Scientist: The target is an antibiotic biosynthesis monooxygenase family protein from Enterococcus: MSKAVWMFSFKLKKDVSEEEFIAATKKLHDEVVSKQKGFISWRQLLDEDVWIDLVTWETMEDAKKAMTAGSNNSTAKAFYSLLNMSSCKTKVLPVAAEY

The starting antibody Fv is: VH: DVQLQESGPSLVKPSQTLSLTCSVTGDSIINKLWSWIRKFPGNRLEYMGFVLSEFILFYNPSLKSRISITRDTSKNQYYLDLNSVTTEDTATYYCANETDYYWGQGTLVTVSA VL: DIVLTQSPATLSVTPGNSVSLSCRASQSISEELHWYQQKSHESPRLLIKYADELQSGIPSRFSGSGSGTDFTLSINSVETEDFGMYFCQQLYGLLRTFGGGTKLEIK

Predicted starting complex, target first:
Amino acid sequence: MSKAVWMFSFKLKKDVSEEEFIAATKKLHDEVVSKQKGFISWRQLLDEDVWIDLVTWETMEDAKKAMTAGSNNSTAKAFYSLLNMSSCKTKVLPVAAEY
Amino acid sequence: DVQLQESGPSLVKPSQTLSLTCSVTGDSIINKLWSWIRKFPGNRLEYMGFVLSEFILFYNPSLKSRISITRDTSKNQYYLDLNSVTTEDTATYYCANETDYYWGQGTLVTVSA
Amino acid sequence: DIVLTQSPATLSVTPGNSVSLSCRASQSISEELHWYQQKSHESPRLLIKYADELQSGIPSRFSGSGSGTDFTLSINSVETEDFGMYFCQQLYGLLRTFGGGTKLEIK
Repeated sequence: MSKAVWMFSFKLKKDVSEEEFIAATKKLHDEVVSKQKGFISWRQLLDEDVWIDLVTWETMEDAKKAMTAGSNNSTAKAFYSLLNMSSCKTKVLPVAAEY
Repeated sequence: DVQLQESGPSLVKPSQTLSLTCSVTGDSIINKLWSWIRKFPGNRLEYMGFVLSEFILFYNPSLKSRISITRDTSKNQYYLDLNSVTTEDTATYYCANETDYYWGQGTLVTVSA
Repeated sequence: DIVLTQSPATLSVTPGNSVSLSCRASQSISEELHWYQQKSHESPRLLIKYADELQSGIPSRFSGSGSGTDFTLSINSVETEDFGMYFCQQLYGLLRTFGGGTKLEIK
């Protein structure tokens, strides 16, 4: 079974500070995402005003189960409420190779 | 040219499930925000929810126990299921794209015994 | 829920005159407000996005302003095709909400 990466890109709402967003990310990580089976890491990248979350999981099955656990969670909803939802793009991709 | 078209029954009996399909042509539903909105008699608009992916979706809390929004990317369609309908669910149902602001023409669904 | 209150409920105008439509939010929504037009038996049509951005293909006689809680849609020199319903929509919350609408009708 190969590792998997959840890739999620988005912009923030205009009135949301970077500090507020990073705090919401940490809360979602600590309370939900890091507790899911197969969680490896979460990297948060910034390209100008576009944020890119890369969440790495031990398997595709682990990634899919964890995404379901977060979708209706109140902490996840608080996180998504900070985003411009129309800008959101998401993929879940298997890791083909590592070097 | 992007077009959204709602399809499904125009008459549903109380306690049944209302099921609608939104067919999208001229664009892909992948990576975009797709929603269901309804307009009641008297011109009140209600947001029902959205789907971005199988894992990122939102439902109006007033409908949470009854609503499901799903999609099939191979058919370029997304769906509304509303369980346990009553006459108060009589409305015109719209599918809409919140990324590019396209709307379907709407379909009137009447809930009547 | 974020409540949007539109006023007036009905606005009668003679073509050629200018009008302003009001939308007030129950809390600050920043600039996260869209304006839609809906004519009888038609789908809503986006006019203004994010309070003041004119949608492509919409006549320049339409304009929007405001932020926070108070928003205005302005129609300069109303034309006969402008009569119909106007709705504001906020998208600040995950639960989008709509105003009750303003009916623009011929005087």

Colleague: All structures and binding effects here are computed predictions, not measurements.

Scientist: I number each chain sequentially, with H: for heavy, L: for light and no prefix for the target. H:Phe55 contacts Lys64 and Met67, L:Ser30 grazes Lys14 and Asp15, and L:Glu31 salt-bridges Lys14. Does H:Phe55Leu/L:Ser30His/L:Glu31Tyr compromise recognition?

Colleague: No, predicted recognition is about the same, so the parent, our best design so far, stays. Leucine keeps Met67, histidine hydrogen-bonds to Asp15, and L:Glu53 takes over the Lys14 bridge. Gains and losses may cancel.

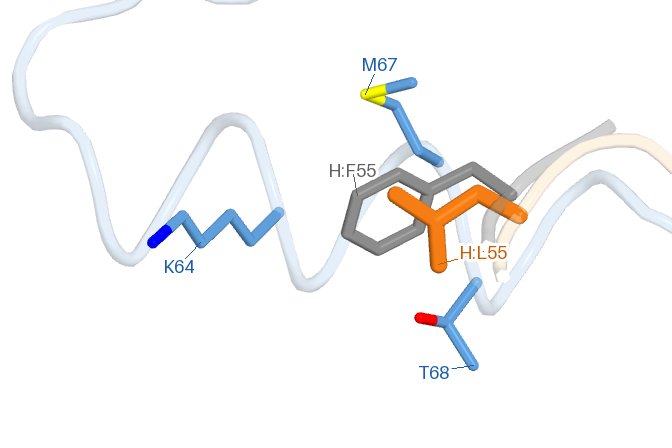
H:Phe55Leu near Lys64, Met67 and Thr68, with the old side chain gray, the new orange and target residues blue. These views use one predicted model apiece and draw its polar contacts as dashes; the text goes by what most predictions agree on, which may be fewer bonds.

Scientist: H:Ser53 only brushes Thr90. Does binding get worse or better with H:Ser53Tyr?

Colleague: Most likely neither. The ring meets Thr90 and Val92 without predicted benefit, and the parent stays.

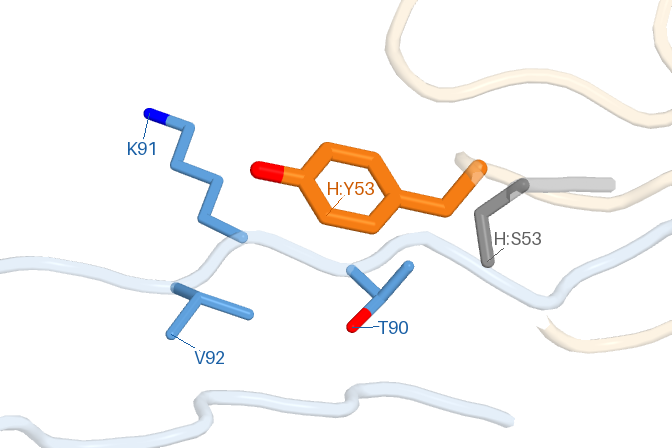
H:Ser53Tyr near Thr90, Lys91 and Val92.

Scientist: H:Leu33 rests against Met85, H:Leu57 has no stable contact, and L:Tyr92 hydrogen-bonds to Lys13 and Asp15. What does H:Leu33Trp/H:Leu57His/L:Tyr92Gln do to affinity?

Colleague: It lowers predicted affinity sharply, leaving no reliable binding geometry. Crowding at Met85 or losing the tyrosine could be responsible.

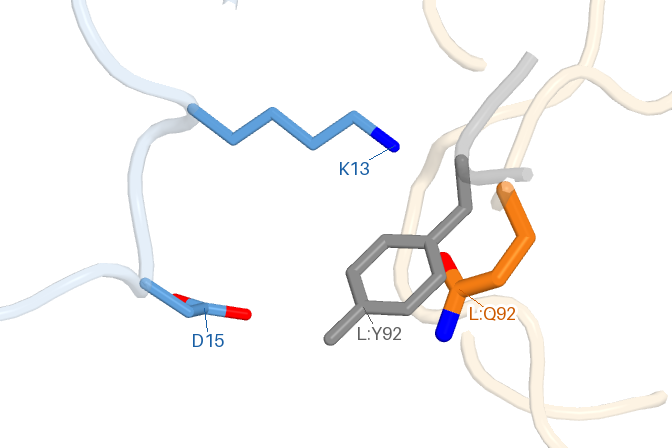
L:Tyr92Gln near Lys13 and Asp15.

Scientist: L:Glu31, in CDR-L1, pairs with Lys14. With L:Glu31Asp, would binding get stronger?

Colleague: Yes, it is predicted to, and this becomes the parent. Aspartate keeps the salt bridge and also nestles against Lys14, perhaps because a shorter acid holds it closer.

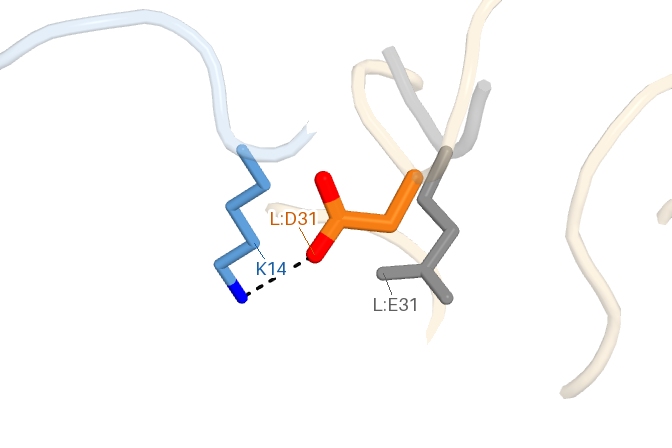
L:Glu31Asp beside Lys14.

Scientist: In CDR-H2, H:Ser53 skims Thr90 and H:Ile56 touches Phe8 and Tyr80. I only have budget for improvements. Does H:Ser53Gly/H:Ile56Phe qualify?

Colleague: It qualifies; predicted binding goes up, and both mutations carry forward. Phenylalanine lies against helix residues Lys77 and Tyr80, H:Leu52 reaches Tyr80, and H:Ile30 and H:Asn31 form backbone hydrogen bonds with strand residue Thr90. The ring may fit the helix better while glycine lets the loop settle.

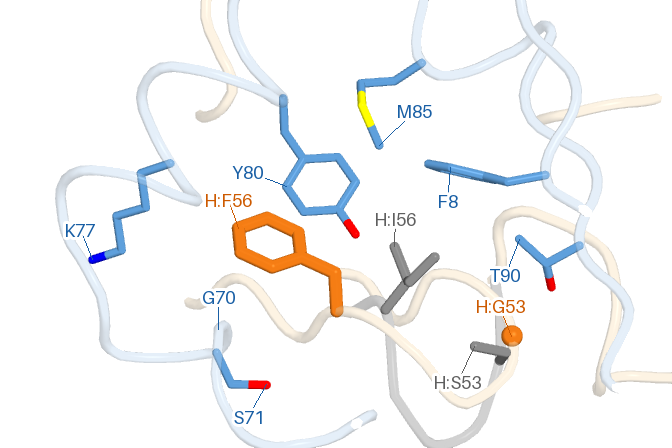
H:Ser53Gly/H:Ile56Phe near Phe8, Lys77, Tyr80 and Thr90.

Scientist: H:Ile30 has that Thr90 bond, and H:Phe55 now sits among Trp6, Met67, Thr90 and Val92. Does H:Ile30Glu/H:Phe55Tyr tighten or loosen the modelled complex?

Colleague: It loosens it. Tyrosine hydrogen-bonds to Lys64 but leaves Trp6 and Thr90, and glutamate loses the Thr90 bond. Either could hurt.

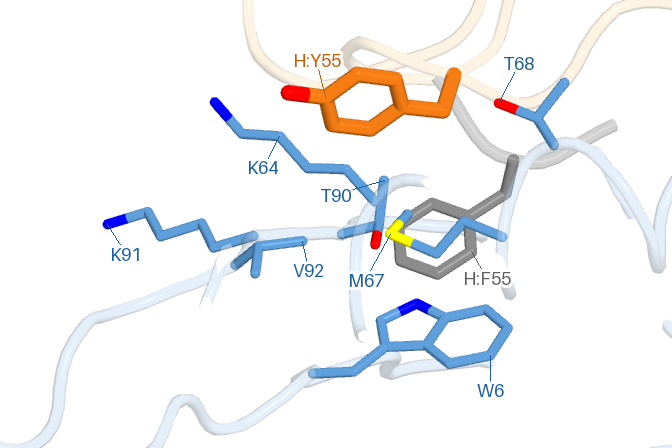
H:Phe55Tyr near Trp6, Lys64, Met67 and Val92.

Scientist: H:Leu33, in CDR-H1, leans on Met85. Does H:Leu33Asp compromise recognition?

Colleague: Yes, severely, in the prediction. Aspartate makes no lasting contact, and the bonds from H:Asn31 to Thr90 and H:Glu98 to Ser86 disappear. A charge probably suits the greasy methionine poorly.

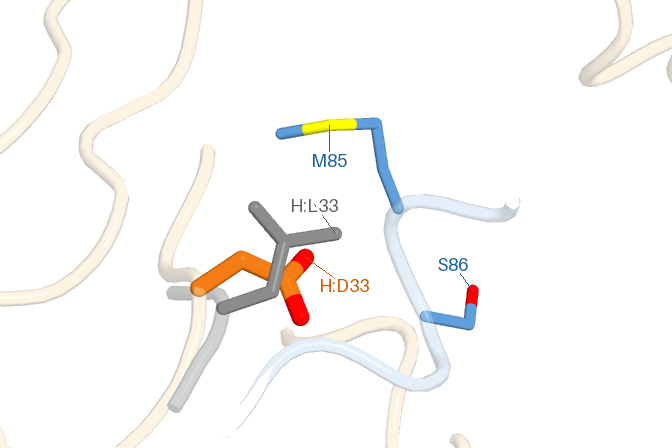
H:Leu33Asp near Met85 and Ser86.

Scientist: Back to H:Phe55, against Trp6, Met67, Thr90 and Val92. Is binding worse or better with H:Phe55Tyr alone?

Colleague: Worse, most likely. The modelled ring keeps Met67 but trades the others for Lys64, with a backbone bond to Ser71. The hydroxyl seems unwelcome in that largely nonpolar patch.

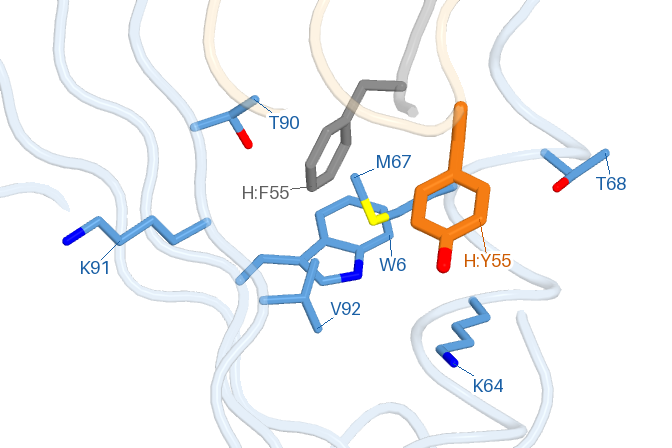
H:Phe55Tyr near Trp6, Lys64, Met67 and Thr90.

Scientist: H:Phe56 contacts Lys77 and Tyr80. What does reverting it, H:Phe56Ile, do to affinity?

Colleague: It lowers predicted affinity. Isoleucine touches Phe8 and Tyr80, while H:Leu52 loses Tyr80 and Met85, and H:Ile30 its Thr90 bond. So the ring itself matters, possibly by positioning its neighbours.

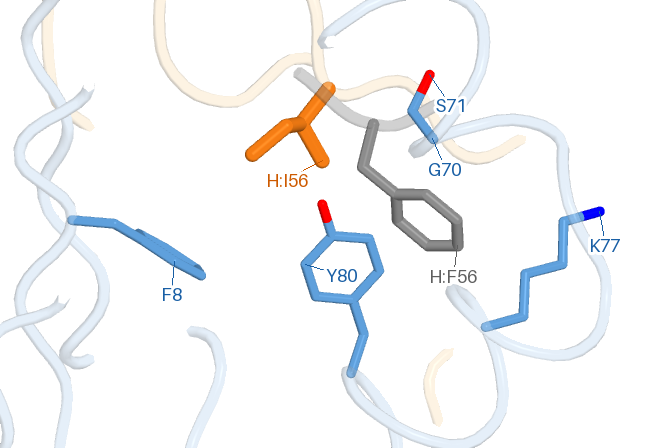
H:Phe56Ile near Phe8, Lys77 and Tyr80.

Scientist: H:Leu52 sits among Tyr80, Met85, Cys88 and Thr90, and L:Tyr92 holds Lys13 and Asp15. Would H:Leu52Lys/L:Tyr92Ser strengthen binding?

Colleague: No, predicted binding weakens drastically, with no dependable pose. Burying a charge and removing the tyrosine ring are both plausible causes.

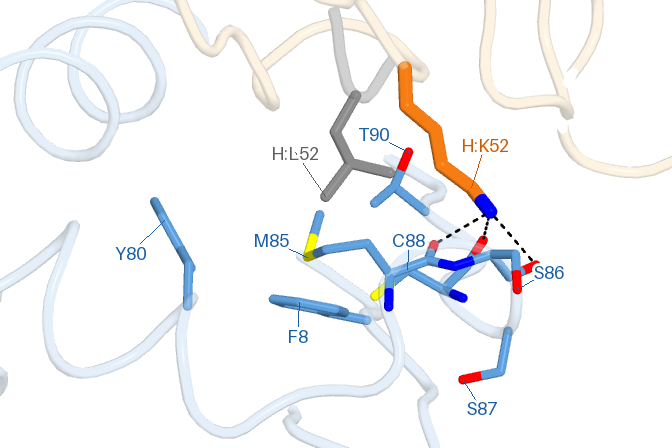
H:Leu52Lys near Tyr80, Met85, Cys88 and Thr90.

Scientist: H:Ile30 bonds to Thr90, H:Phe55 occupies the Trp6 patch, and H:Thr99 grazes Ser86, Cys88 and Lys89. Does H:Ile30Thr/H:Phe55Tyr/H:Thr99Arg earn a place in my budget?

Colleague: It doesn't; predicted binding goes down. Arginine bonds to the Ser87 backbone but brings positive charge near Lys89, and threonine loses the Thr90 bond. Tyrosine, now against Met67 and Thr68, already hurts alone, so the others' share is unclear.

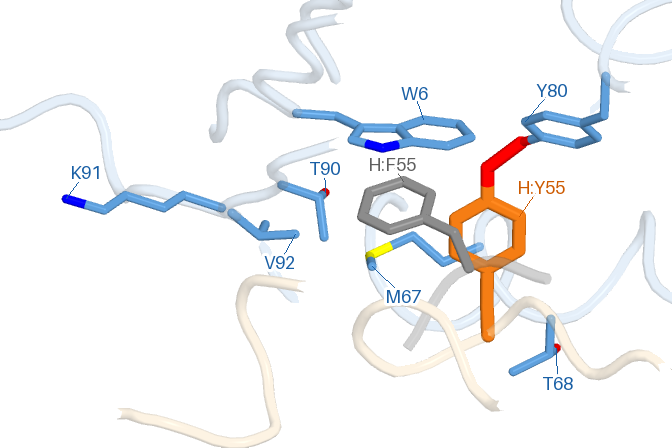
H:Phe55Tyr near Trp6, Met67, Thr68 and Val92.

Scientist: L:Gly93 hardly reaches Lys13. Does L:Gly93Glu tighten or loosen the complex?

Colleague: Neither; modelled binding is essentially unchanged, and the parent stays. Glutamate forms no salt bridge with Lys13, so a nearby opposite charge apparently isn't enough.

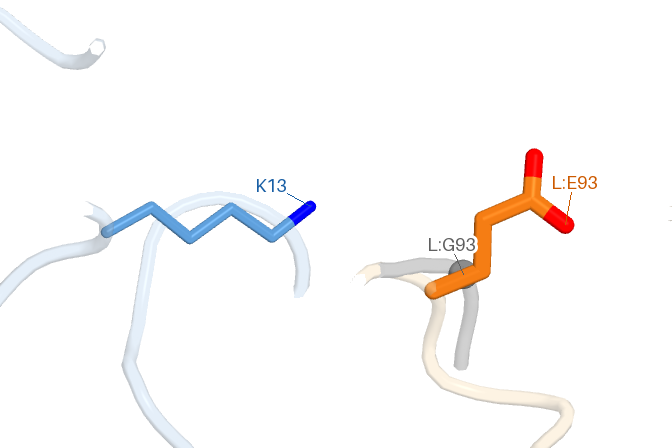
L:Gly93Glu near Lys13.

Scientist: L:Leu94, in CDR-L3, touches Lys77, Tyr80, Ser81 and Met85. Does L:Leu94Trp compromise recognition?

Colleague: Yes, predicted recognition suffers. Tryptophan keeps all but Met85, and H:Leu52 loses Tyr80 and Met85. Its bulk probably disturbs this shared hydrophobic cluster.

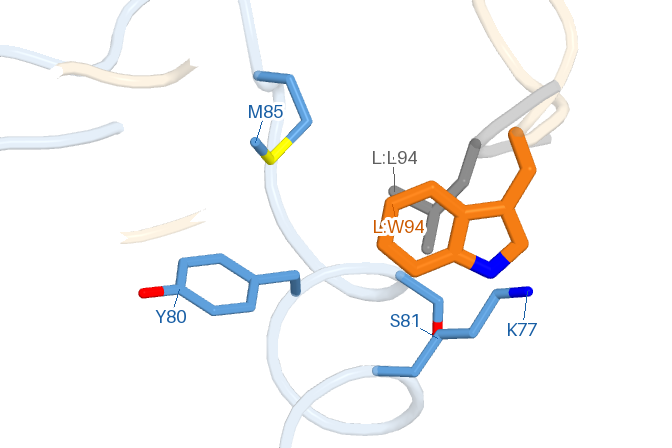
L:Leu94Trp near Lys77, Tyr80, Ser81 and Met85.

Scientist: H:Ile30 bonds to Thr90, and H:Phe56 lies along Lys77 and Tyr80. Is binding worse or better with H:Ile30Glu/H:Phe56Ile?

Colleague: Worse, most likely. The modelled Thr90 bond goes, and isoleucine meets Trp6, Phe8 and Tyr80. Losing the ring could explain this without any harm from glutamate.

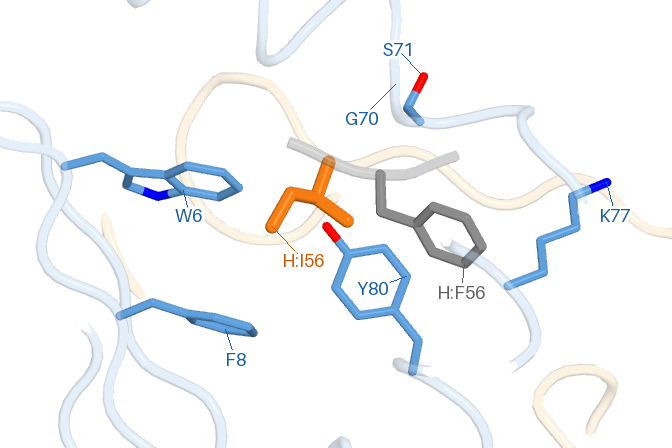
H:Phe56Ile near Trp6, Phe8, Lys77 and Tyr80.

Scientist: H:Ile29 has no regular target contact, H:Glu54 touches Met67, and H:Thr99, in CDR-H3, skims Ser86, Cys88 and Lys89. What does H:Ile29Val/H:Glu54Gly/H:Thr99Asn do to affinity?

Colleague: It raises predicted affinity, giving a new parent. Asparagine hydrogen-bonds to the backbone of Ser86 and Cys88, glycine only brushes Met67 and Thr68, and valine stays off the target. The amide is an appealing explanation, but this round cannot separate the mutations.

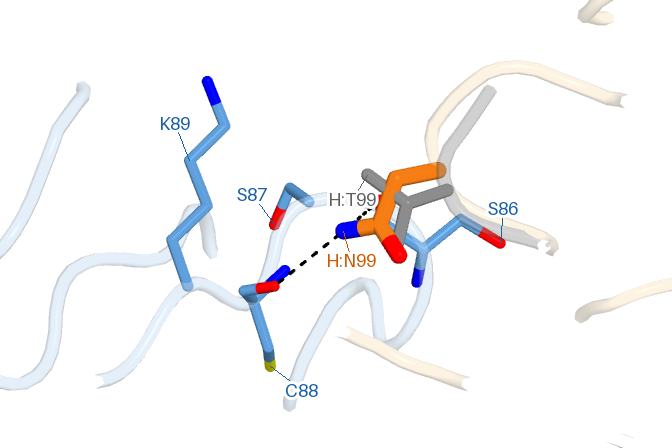
H:Thr99Asn near Ser86, Cys88 and Lys89.

Scientist: H:Gly53 just grazes Thr90, and H:Gly54 grazes Met67 and Thr68. Would H:Gly53Ser/H:Gly54Ile make binding stronger?

Colleague: No, it is predicted to weaken, although serine hydrogen-bonds to Thr90 and isoleucine contacts Lys64 and Met67. Contacts don't explain this; perhaps the loop prefers glycine's backbone freedom.

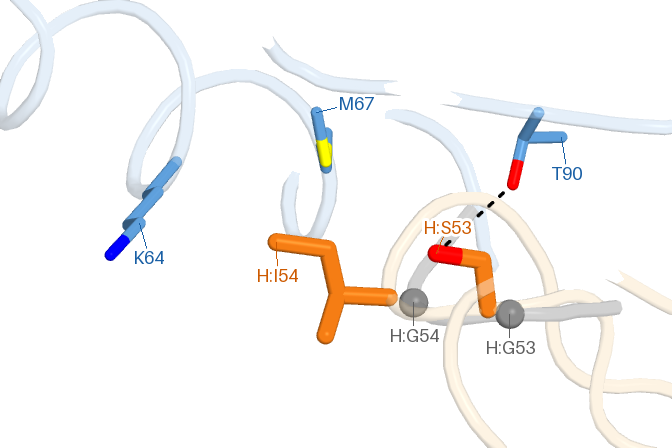
H:Gly53Ser/H:Gly54Ile near Lys64, Met67 and Thr90.

Scientist: Take the same glycines, lightly touching Thr90, Met67 and Thr68. Does H:Gly53Gln/H:Gly54Glu merit my budget?

Colleague: It doesn't; predicted binding drops steeply. Glutamine bonds to Thr90, glutamate makes only glancing contacts, and L:Leu94 loses Lys77. That hardly explains so large a drop, and bulk alone is doubtful, since an earlier parent tolerates H:Tyr53 beside H:Glu54.

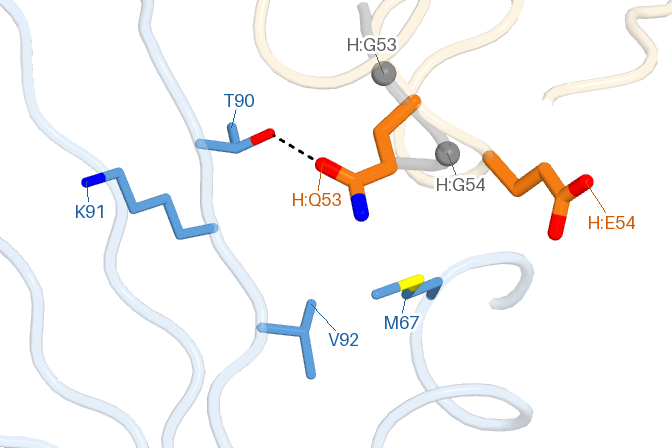
H:Gly53Gln/H:Gly54Glu near Met67, Thr90 and Val92.

Scientist: Which design is best overall?

Colleague: The one carrying H:Ile29Val/H:Ser53Gly/H:Glu54Gly/H:Ile56Phe/H:Thr99Asn/L:Glu31Asp. It is predicted to bind far better than the start, with a confidently modelled interface.

Its sequence is: VH: DVQLQESGPSLVKPSQTLSLTCSVTGDSVINKLWSWIRKFPGNRLEYMGFVLGGFFLFYNPSLKSRISITRDTSKNQYYLDLNSVTTEDTATYYCANENDYYWGQGTLVTVSA VL: DIVLTQSPATLSVTPGNSVSLSCRASQSISDELHWYQQKSHESPRLLIKYADELQSGIPSRFSGSGSGTDFTLSINSVETEDFGMYFCQQLYGLLRTFGGGTKLEIK

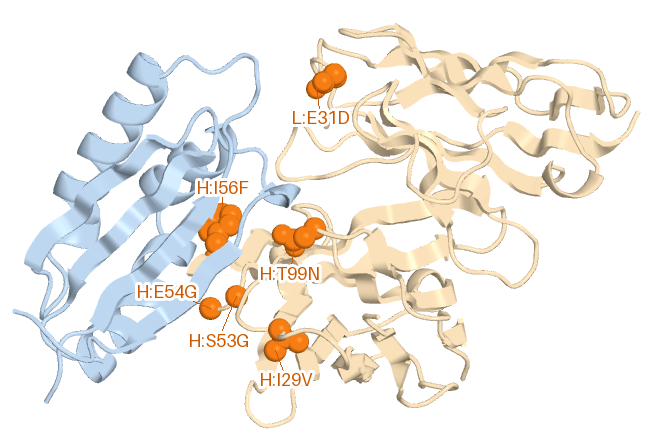
The final complex, target pale blue and binder pale orange, with side chains that differ from the start as orange spheres.

Scientist: So what does this target want from a binder?

Colleague: The predictions favor a hydrophobic core around Tyr80 and Met85, made of leucines at H:33, H:52 and L:94 and phenylalanines at H:50 and H:56, with H:Phe55 against Trp6, Met67 and Val92. Around it they favor a short acid at L:31 for Lys14, L:Tyr92 for Lys13 and Asp15, and backbone bonds from H:30 and H:31 to Thr90. Asparagine at H:99 and glycines at H:53 and H:54 are also favored, though only as parts of combinations.

They disfavor aspartate at H:33, tyrosine at H:55, isoleucine at H:56 and tryptophan at L:94. On weaker evidence from combined mutations, they also argue against putting a charge at H:52, replacing L:Tyr92 or filling in both glycines, even when that adds a hydrogen bond.